User: The target is the bacterial protein HicA: MNSKQRKTLEAIFTSPVNGNLEWARIEALFVAVGCRVIEGHGSSVAFEKDGLRAYFHRPHPQKEALKYRVRLAREHLEKLGVTP

The starting minibinder is: SPRAALRFLFRLQPFLKKHRGHLTHISLFLAKEQVMEAAKESKAARRQANKVFKLMDQLNDEVDARHDAAFEAEEGGGGAARLQ

Predicted starting complex, target first:
């Protein structure tokens, strides 16, 4: 995991939740930790590793993930055993 | 069948509207998979599926907004109920 990915991981675990984190950074982190990307129709996407799957709605045209998405991303990483 | 696919799509649209406050990213992702399969049955089914897809993307935005509002209320000490 590179420095940018580590910073993204730290940002996801920051309290209070960061609502300015770019979704692209969160998605790249999921891929970097070994998640398979499962494309749905339109903005729908899921990330799966070790039989665990989390479902998301990609923001558009905005780049930023809403705080709820950051919370969901943290929960998925915790279930995968990935923490800062 | 084309007829069954079209019936499914015409029934799904009002169902989504009726239950929009209780939908999740998971339920919408899975519904989109069923809509994609139905869309293969005919041109008429594909046209109706496209309308349903647009609605489902809007509903995904609403899921995020609903949960983000509850998230903000929870962090501010508000008594808002959690969304599922």
């Amino acid at each position: 995991m590179n420095s940018k990915q580590r910073k993204t991981l730290e940002a996801i675990f920051t309290s209070p939740v960061n609502g300015n984190l770019e979704w692209a950074r969160i998605e790249a982190l999921f891929v970097a930790v070994g998640c398979r990307v499962i494309e749905g129709h339109g903005s729908s996407v899921a990330f799966e590793k070790d039989g665990l799957r989390a479902y998301f709605h990609r923001p558009h045209p905005q780049k930023e993930a809403l705080k709820y998405r950051v919370r969901l991303a943290r929960e998925h990483l915790e279930k995968l055993g990935v923490t800062p | 069948s084309p007829r069954a696919a079209l019936r499914f799509l015409f029934r799904l649209q009002p169902f989504l509207k009726k239950h929009r406050g209780h939908l999740t990213h998971i339920s919408l992702f899975l519904a989109k998979e069923q809509v994609m399969e139905a869309a293969k049955e005919s041109k008429a089914a594909r046209r109706q599926a496209n309308k349903v897809f647009k609605l489902m993307d809007q509903l995904n935005d609403e899921v995020d907004a609903r949960h983000d509002a509850a998230f903000e209320a929870e962090e501010g000490g508000g008594g808002a109920a959690r969304l599922q």

All structures and binding effects here are computed, not measured.

The first design mutates binder Ile26, which rests against target Tyr55 from helix 2, to Glu. True or false: this is predicted to cost some binding.

Model: False; predicted binding rises greatly, and this design becomes the incumbent. Glu26 still lies against Tyr55. Target His57 trades its hydrogen bond with binder Asp61 for one with binder Asp64, and binder Met36 eases off target His41. A polar residue may suit this spot and let the helices settle differently.

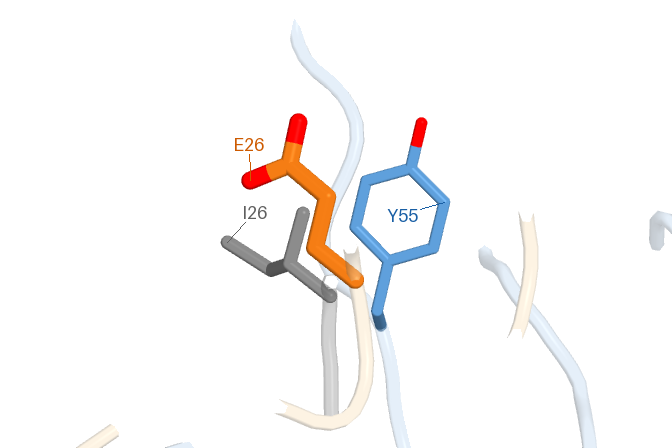
Ile26 to Glu beside target Tyr55, with the old side chain gray, the new one orange and the target blue. Here and below, any dashes link polar atoms that lie close in one sampled model; some don't hold up in repeat predictions, and the text doesn't count them.

User: Binder Phe29, in helix 2, covers target strand residues Ile38, Glu39, Gly40, Ser44, Val45, Ala46 and Tyr55. Tell me plainly whether Phe29 to Asp helps or harms predicted binding.

Model: It harms it severely, so the incumbent stays. No reliable bound arrangement emerges. A small, charged side chain probably cannot replace a ring on this broad surface.

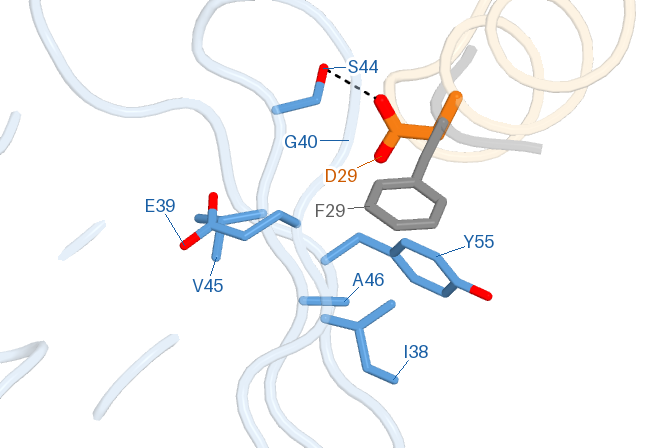
Phe29 to Asp, with target residues including Gly40, Val45 and Tyr55.

User: Binder Glu74, in helix 3, forms a salt bridge with target Arg71. Explain whether Glu74 to Trp gains or loses predicted affinity.

Model: Neither; predicted affinity is conserved, and Glu74 stays. Trp only grazes Arg71, suggesting that the salt bridge is dispensable.

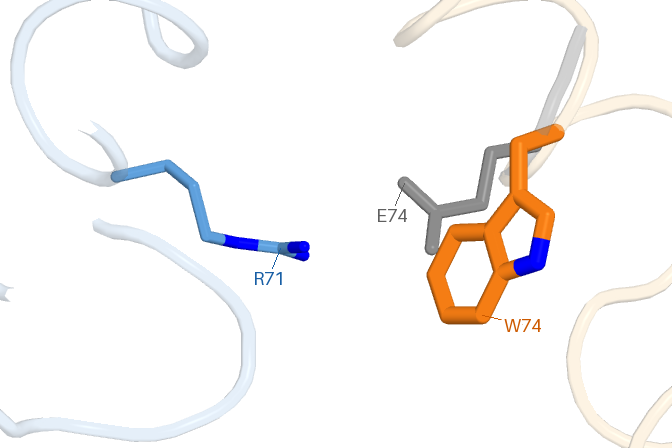
Glu74 to Trp beside target Arg71.

User: Binder Glu26 lies against target Tyr55. Is the Glu26 to Val design expected to bind less well than the incumbent?

Model: Yes, far less well in the prediction. Val still meets Tyr55, but binder His25 loses its contact with that ring. Like Ile, Val is hydrophobic and branches near the backbone, which seems unsuitable here.

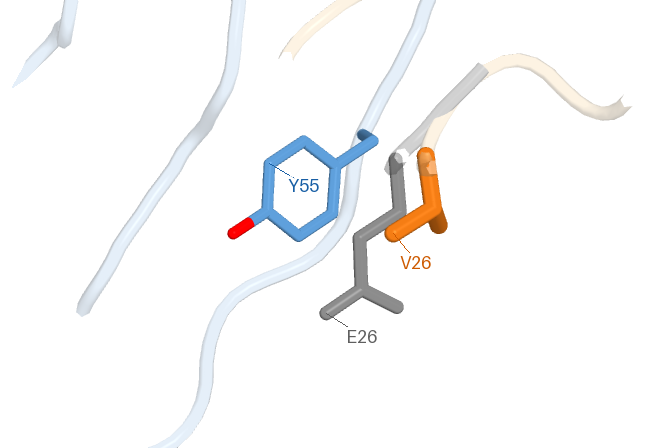
Glu26 to Val beside target Tyr55.

User: Back at binder Phe29, over the target strands, would swapping the incumbent for Phe29 to Gln improve predicted binding?

Model: No, it is a large predicted setback, with no dependable placement of the binder. Gln is neutral, so charge alone is unlikely to explain the Asp result.

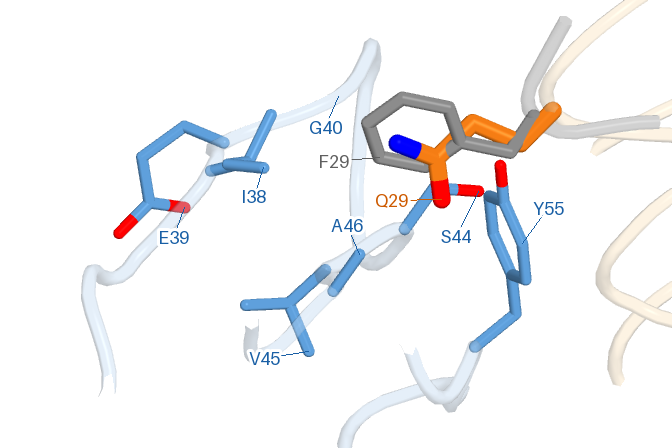
Phe29 to Gln, with target residues including Ile38, Ala46 and Tyr55.

User: Answer with up, down, or flat: on that same patch, how does binder Phe29 to Leu affect modelled binding?

Model: Down. Leu keeps target Gly40, Ser44, Val45 and Tyr55 but misses Ile38, Glu39 and Ala46, while binder Asp64 gains contact with target His57. A smaller hydrophobic group apparently does only part of the ring's job.

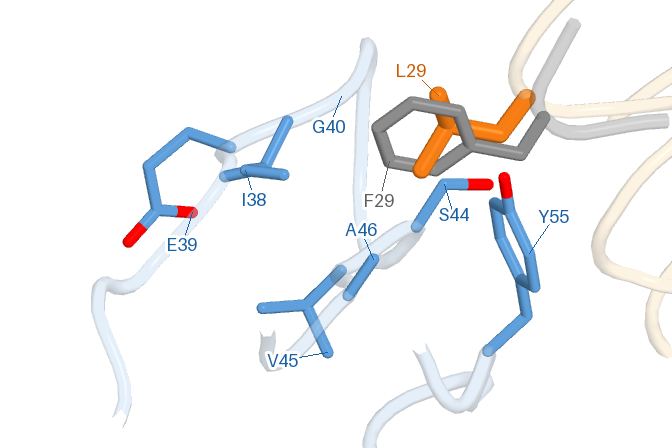
Phe29 to Leu, with target residues including Ile38, Ser44 and Tyr55.

User: Binder Arg82 sits in a loop without lasting target contact. True or false: Arg82 to His would cost some predicted binding.

Model: False; predicted binding is retained, and the incumbent stands. His finds no regular partner either, which probably explains the indifference.

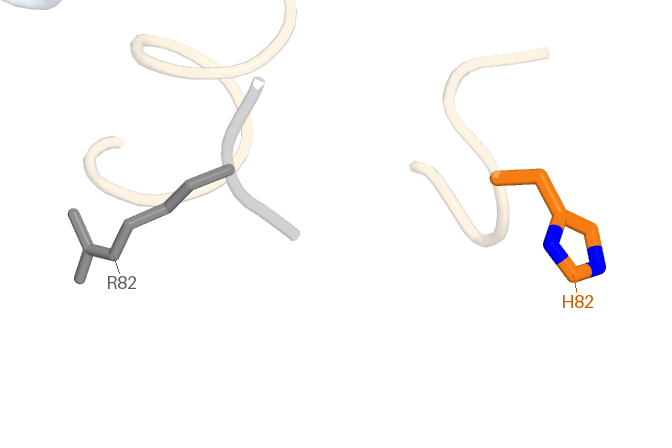
Arg82 to His, with the old binder laid onto the new pose.

User: Binder His25, in helix 2, touches target Tyr55 and His57. Does His25 to Asn help or harm predicted binding?

Model: Neither, really, so His25 stays. Asn keeps target Tyr55 and exchanges His57 for Phe56, plausibly an even trade.

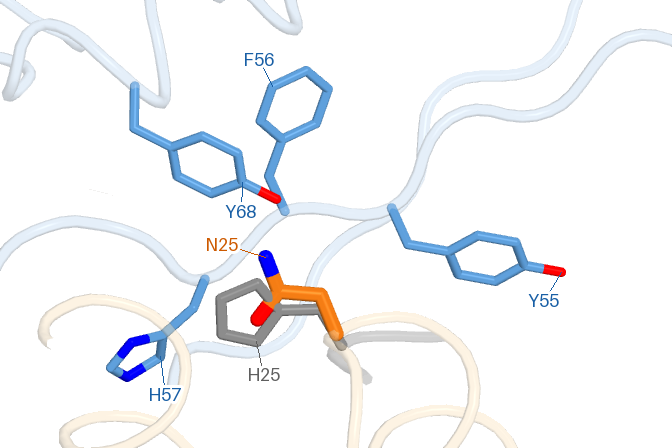
His25 to Asn among target Tyr55, Phe56, His57 and Tyr68.

User: Binder Phe29 spans the target strands from Ile38 across to Tyr55. Explain whether Phe29 to Ile gains or loses predicted affinity.

Model: It loses a great deal of predicted affinity, and the binder's placement becomes uncertain. Ile is hydrophobic like Leu yet fares worse, so shape probably matters too, with early branching fitting poorly where a flat ring lies.

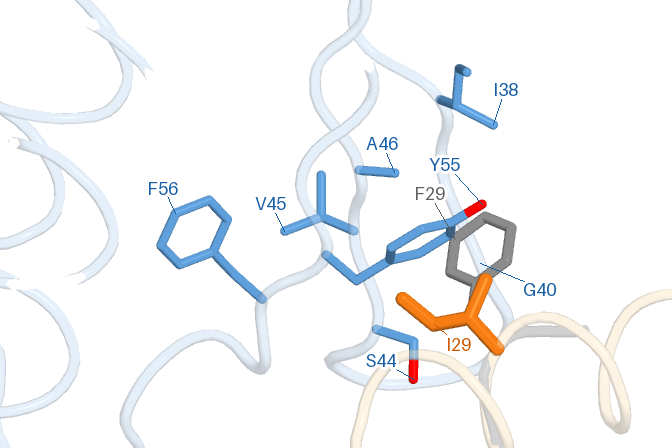
Phe29 to Ile, with target residues including Val45, Tyr55 and Phe56.

User: Binder Leu30, in helix 2, just brushes target Tyr55. Is Leu30 to Asn predicted to bind less well?

Model: No, about as well in the model, and it is not adopted. Asn also skims Tyr55, so this position seems peripheral.

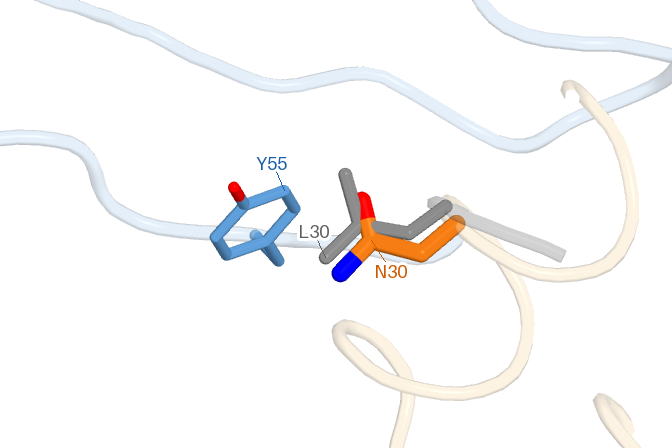
Leu30 to Asn beside target Tyr55.

User: Binder loop residue Leu83 has no persistent target contact. Would taking Leu83 to Pro improve on the incumbent?

Model: No, it is predicted to be a lateral change. Pro also stays unengaged, and a loop presumably tolerates its rigid backbone.

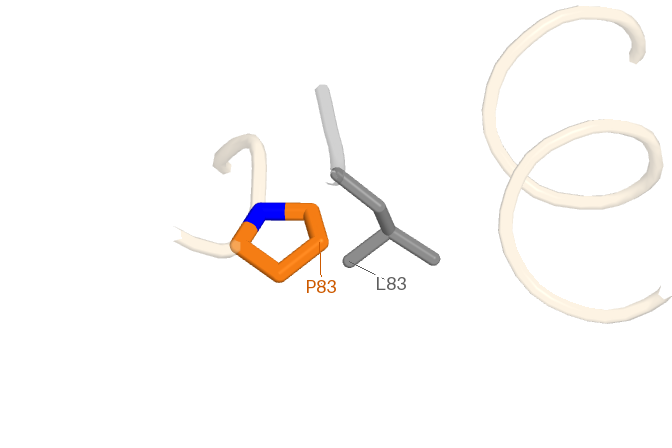
Leu83 to Pro, with no target residue near enough to draw.

User: Binder Asn60, in helix 3, leans on target His57. Up, down, or flat for Asn60 to Gln?

Model: Predicted binding is flat, so Asn60 stays. The longer Gln keeps His57 and adds a hydrogen bond to target Ser44, which may merely replace bonds to water.

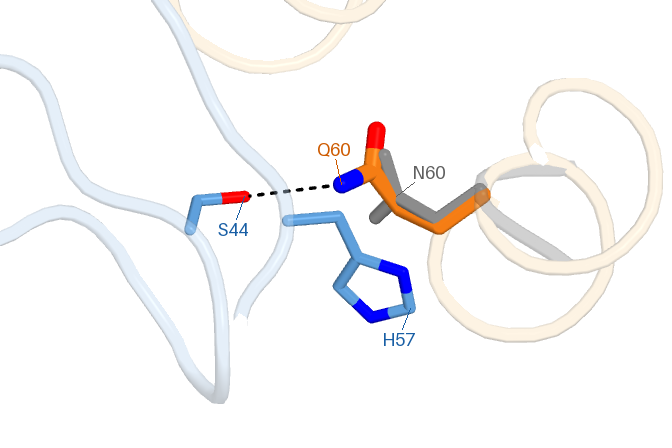
Asn60 to Gln with target Ser44 and His57.

User: Binder Met36, in helix 2, hardly reaches target His41. True or false: Met36 to Val would sacrifice some modelled binding.

Model: False; modelled binding holds level, and Met36 remains. Val sits more fully against His41, but that contact apparently adds little.

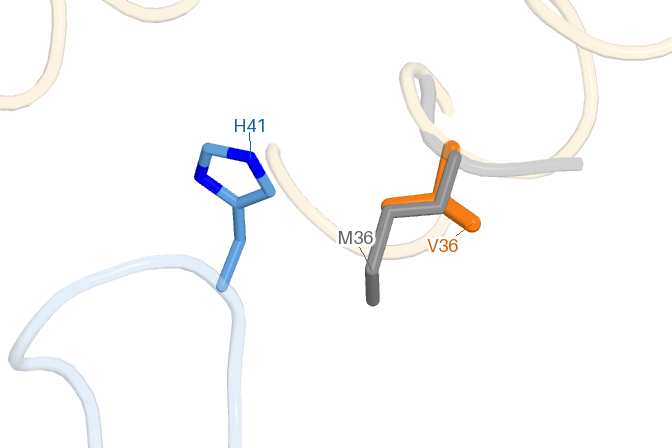
Met36 to Val beside target His41.

User: Binder Asp68, in helix 3, makes glancing contact with target Leu66 and Tyr68. Tell me plainly whether Asp68 to Glu helps or harms.

Model: It helps predicted binding, and this design becomes the incumbent. Glu settles against Leu66, probably because its extra methylene adds reach while preserving the charge.

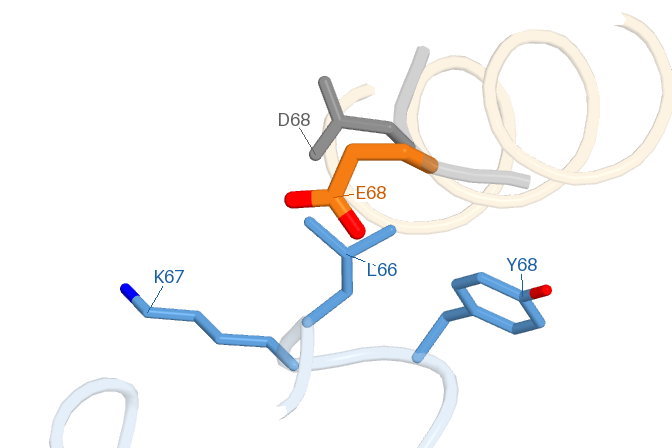
Asp68 to Glu with target Leu66, Lys67 and Tyr68.

User: Binder Glu26 still meets target Tyr55. Does Glu26 to Lys gain or lose computed affinity against the new incumbent?

Model: It loses computed affinity. Lys also touches Tyr55, so the contacts do not explain why. Taken with Ile and Val, this suggests a preference for a long polar side chain, ideally acidic.

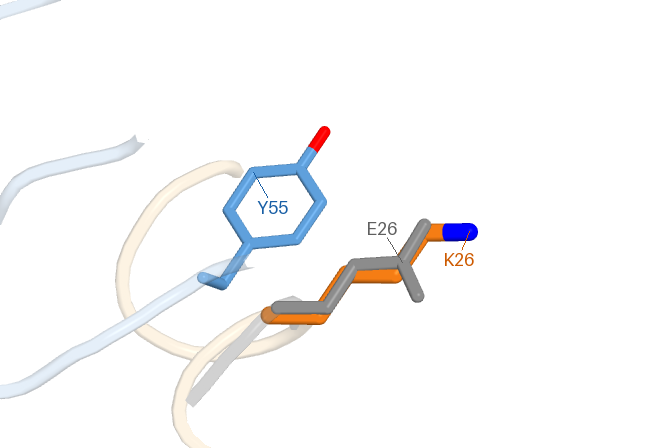
Glu26 to Lys beside target Tyr55.

User: Binder His67, in helix 3, sits against target Tyr68. Is His67 to Phe expected to bind less well?

Model: No, it is predicted to bind far better and becomes the incumbent. Phe keeps the Tyr68 contact, while binder Asp64 gains packing against target His57 and binder Glu68 against target Lys67. The less polar ring likely suits the tyrosine and seats the helix more snugly.

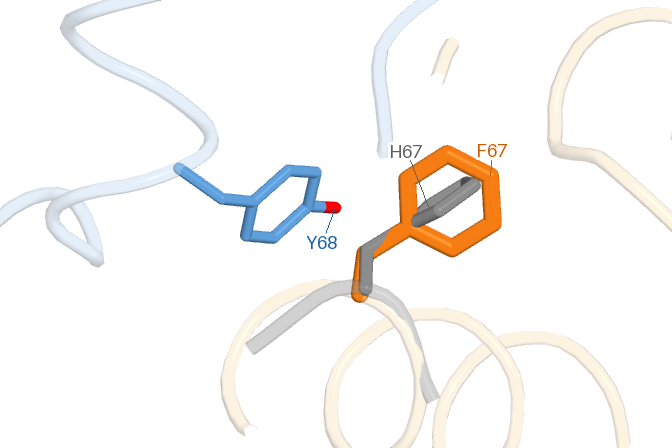
His67 to Phe beside target Tyr68.

User: Binder Asn60 still contacts target His57. Would swapping the incumbent for Asn60 to Met be an improvement?

Model: No, the prediction is a sideways move. Met touches target Ser44 and His57, while binder His25 loses contact with target Phe56. As with Gln, reaching Ser44 seems to bring no net benefit.

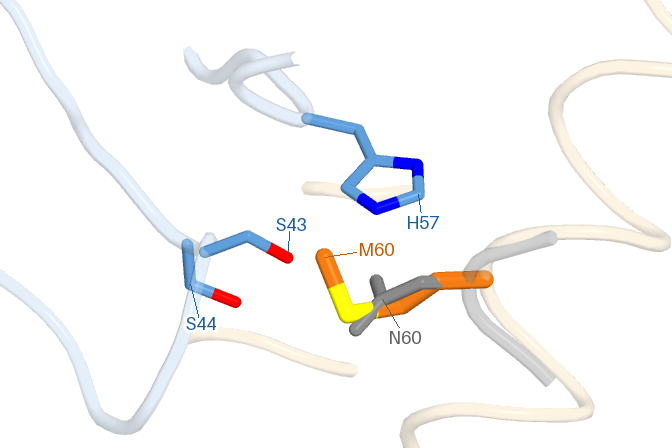
Asn60 to Met with target Ser43, Ser44 and His57.

User: Binder Phe71, in helix 3, nestles among target Val17, Lys67, Tyr68 and Arg71. Up, down, or flat for Phe71 to Trp?

Model: Predicted binding goes down, so Phe71 stays. Trp keeps those neighbours, but binder Asp64 loses packing against target His57 and Tyr68, and binder Glu68 against target Lys67. The larger ring may prop the helix away.

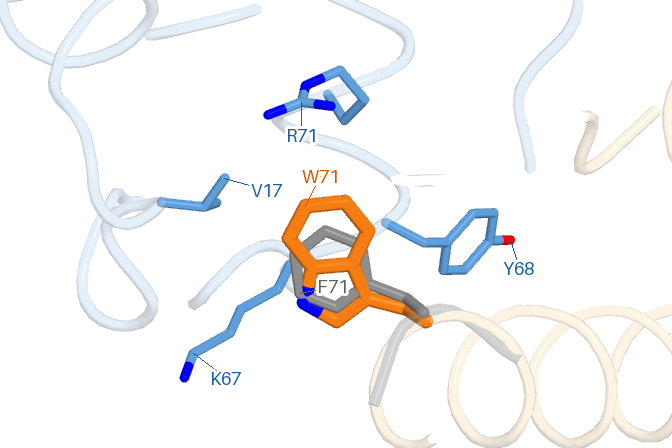
Phe71 to Trp among target Val17, Lys67, Tyr68 and Arg71.

User: Which design is best overall, and what does this target want from a binder?

Model: The best carries Ile26 to Glu, Asp68 to Glu and His67 to Phe. It is predicted to bind far better than the start, with a confidently modelled interface.

Its sequence is: SPRAALRFLFRLQPFLKKHRGHLTHESLFLAKEQVMEAAKESKAARRQANKVFKLMDQLNDEVDARFEAAFEAEEGGGGAARLQ

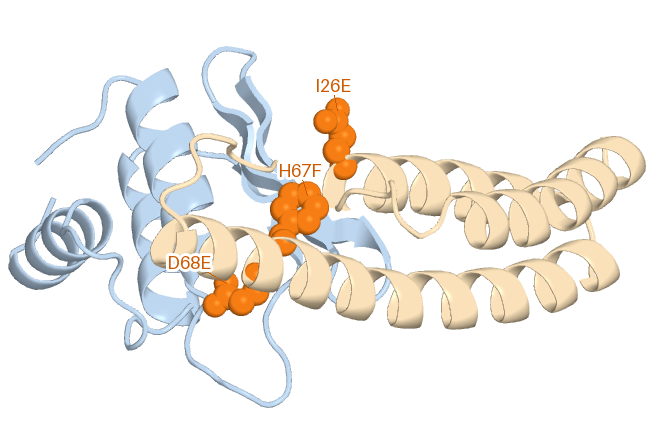
The final complex, with the target pale blue, the binder pale orange and the mutated side chains as orange spheres.

On binder helix 2, the predictions favor Phe29 spread across the target strands and Glu26 beside target Tyr55. On helix 3, they favor Phe67 against target Tyr68, Glu68 reaching target Leu66, and Phe71 among target Val17, Lys67, Tyr68 and Arg71.

Polar contacts accompany these rings in the model. Binder Lys32 hydrogen-bonds to target Ser44 and the His41 backbone, while binder Asp64 hydrogen-bonds to target His57 and Tyr68 and forms a salt bridge with target Arg69, though no mutation tests either residue. Binder positions 25, 30, 36, 60, 74, 82 and 83 tolerate the substitutions tried, although Arg82 does pair with target Glu75 in the final model.

The predictions argue against Ile, Val or Lys at binder position 26, the extra bulk of Trp at 71, and any of the smaller polar or aliphatic replacements tried for the ring at 29.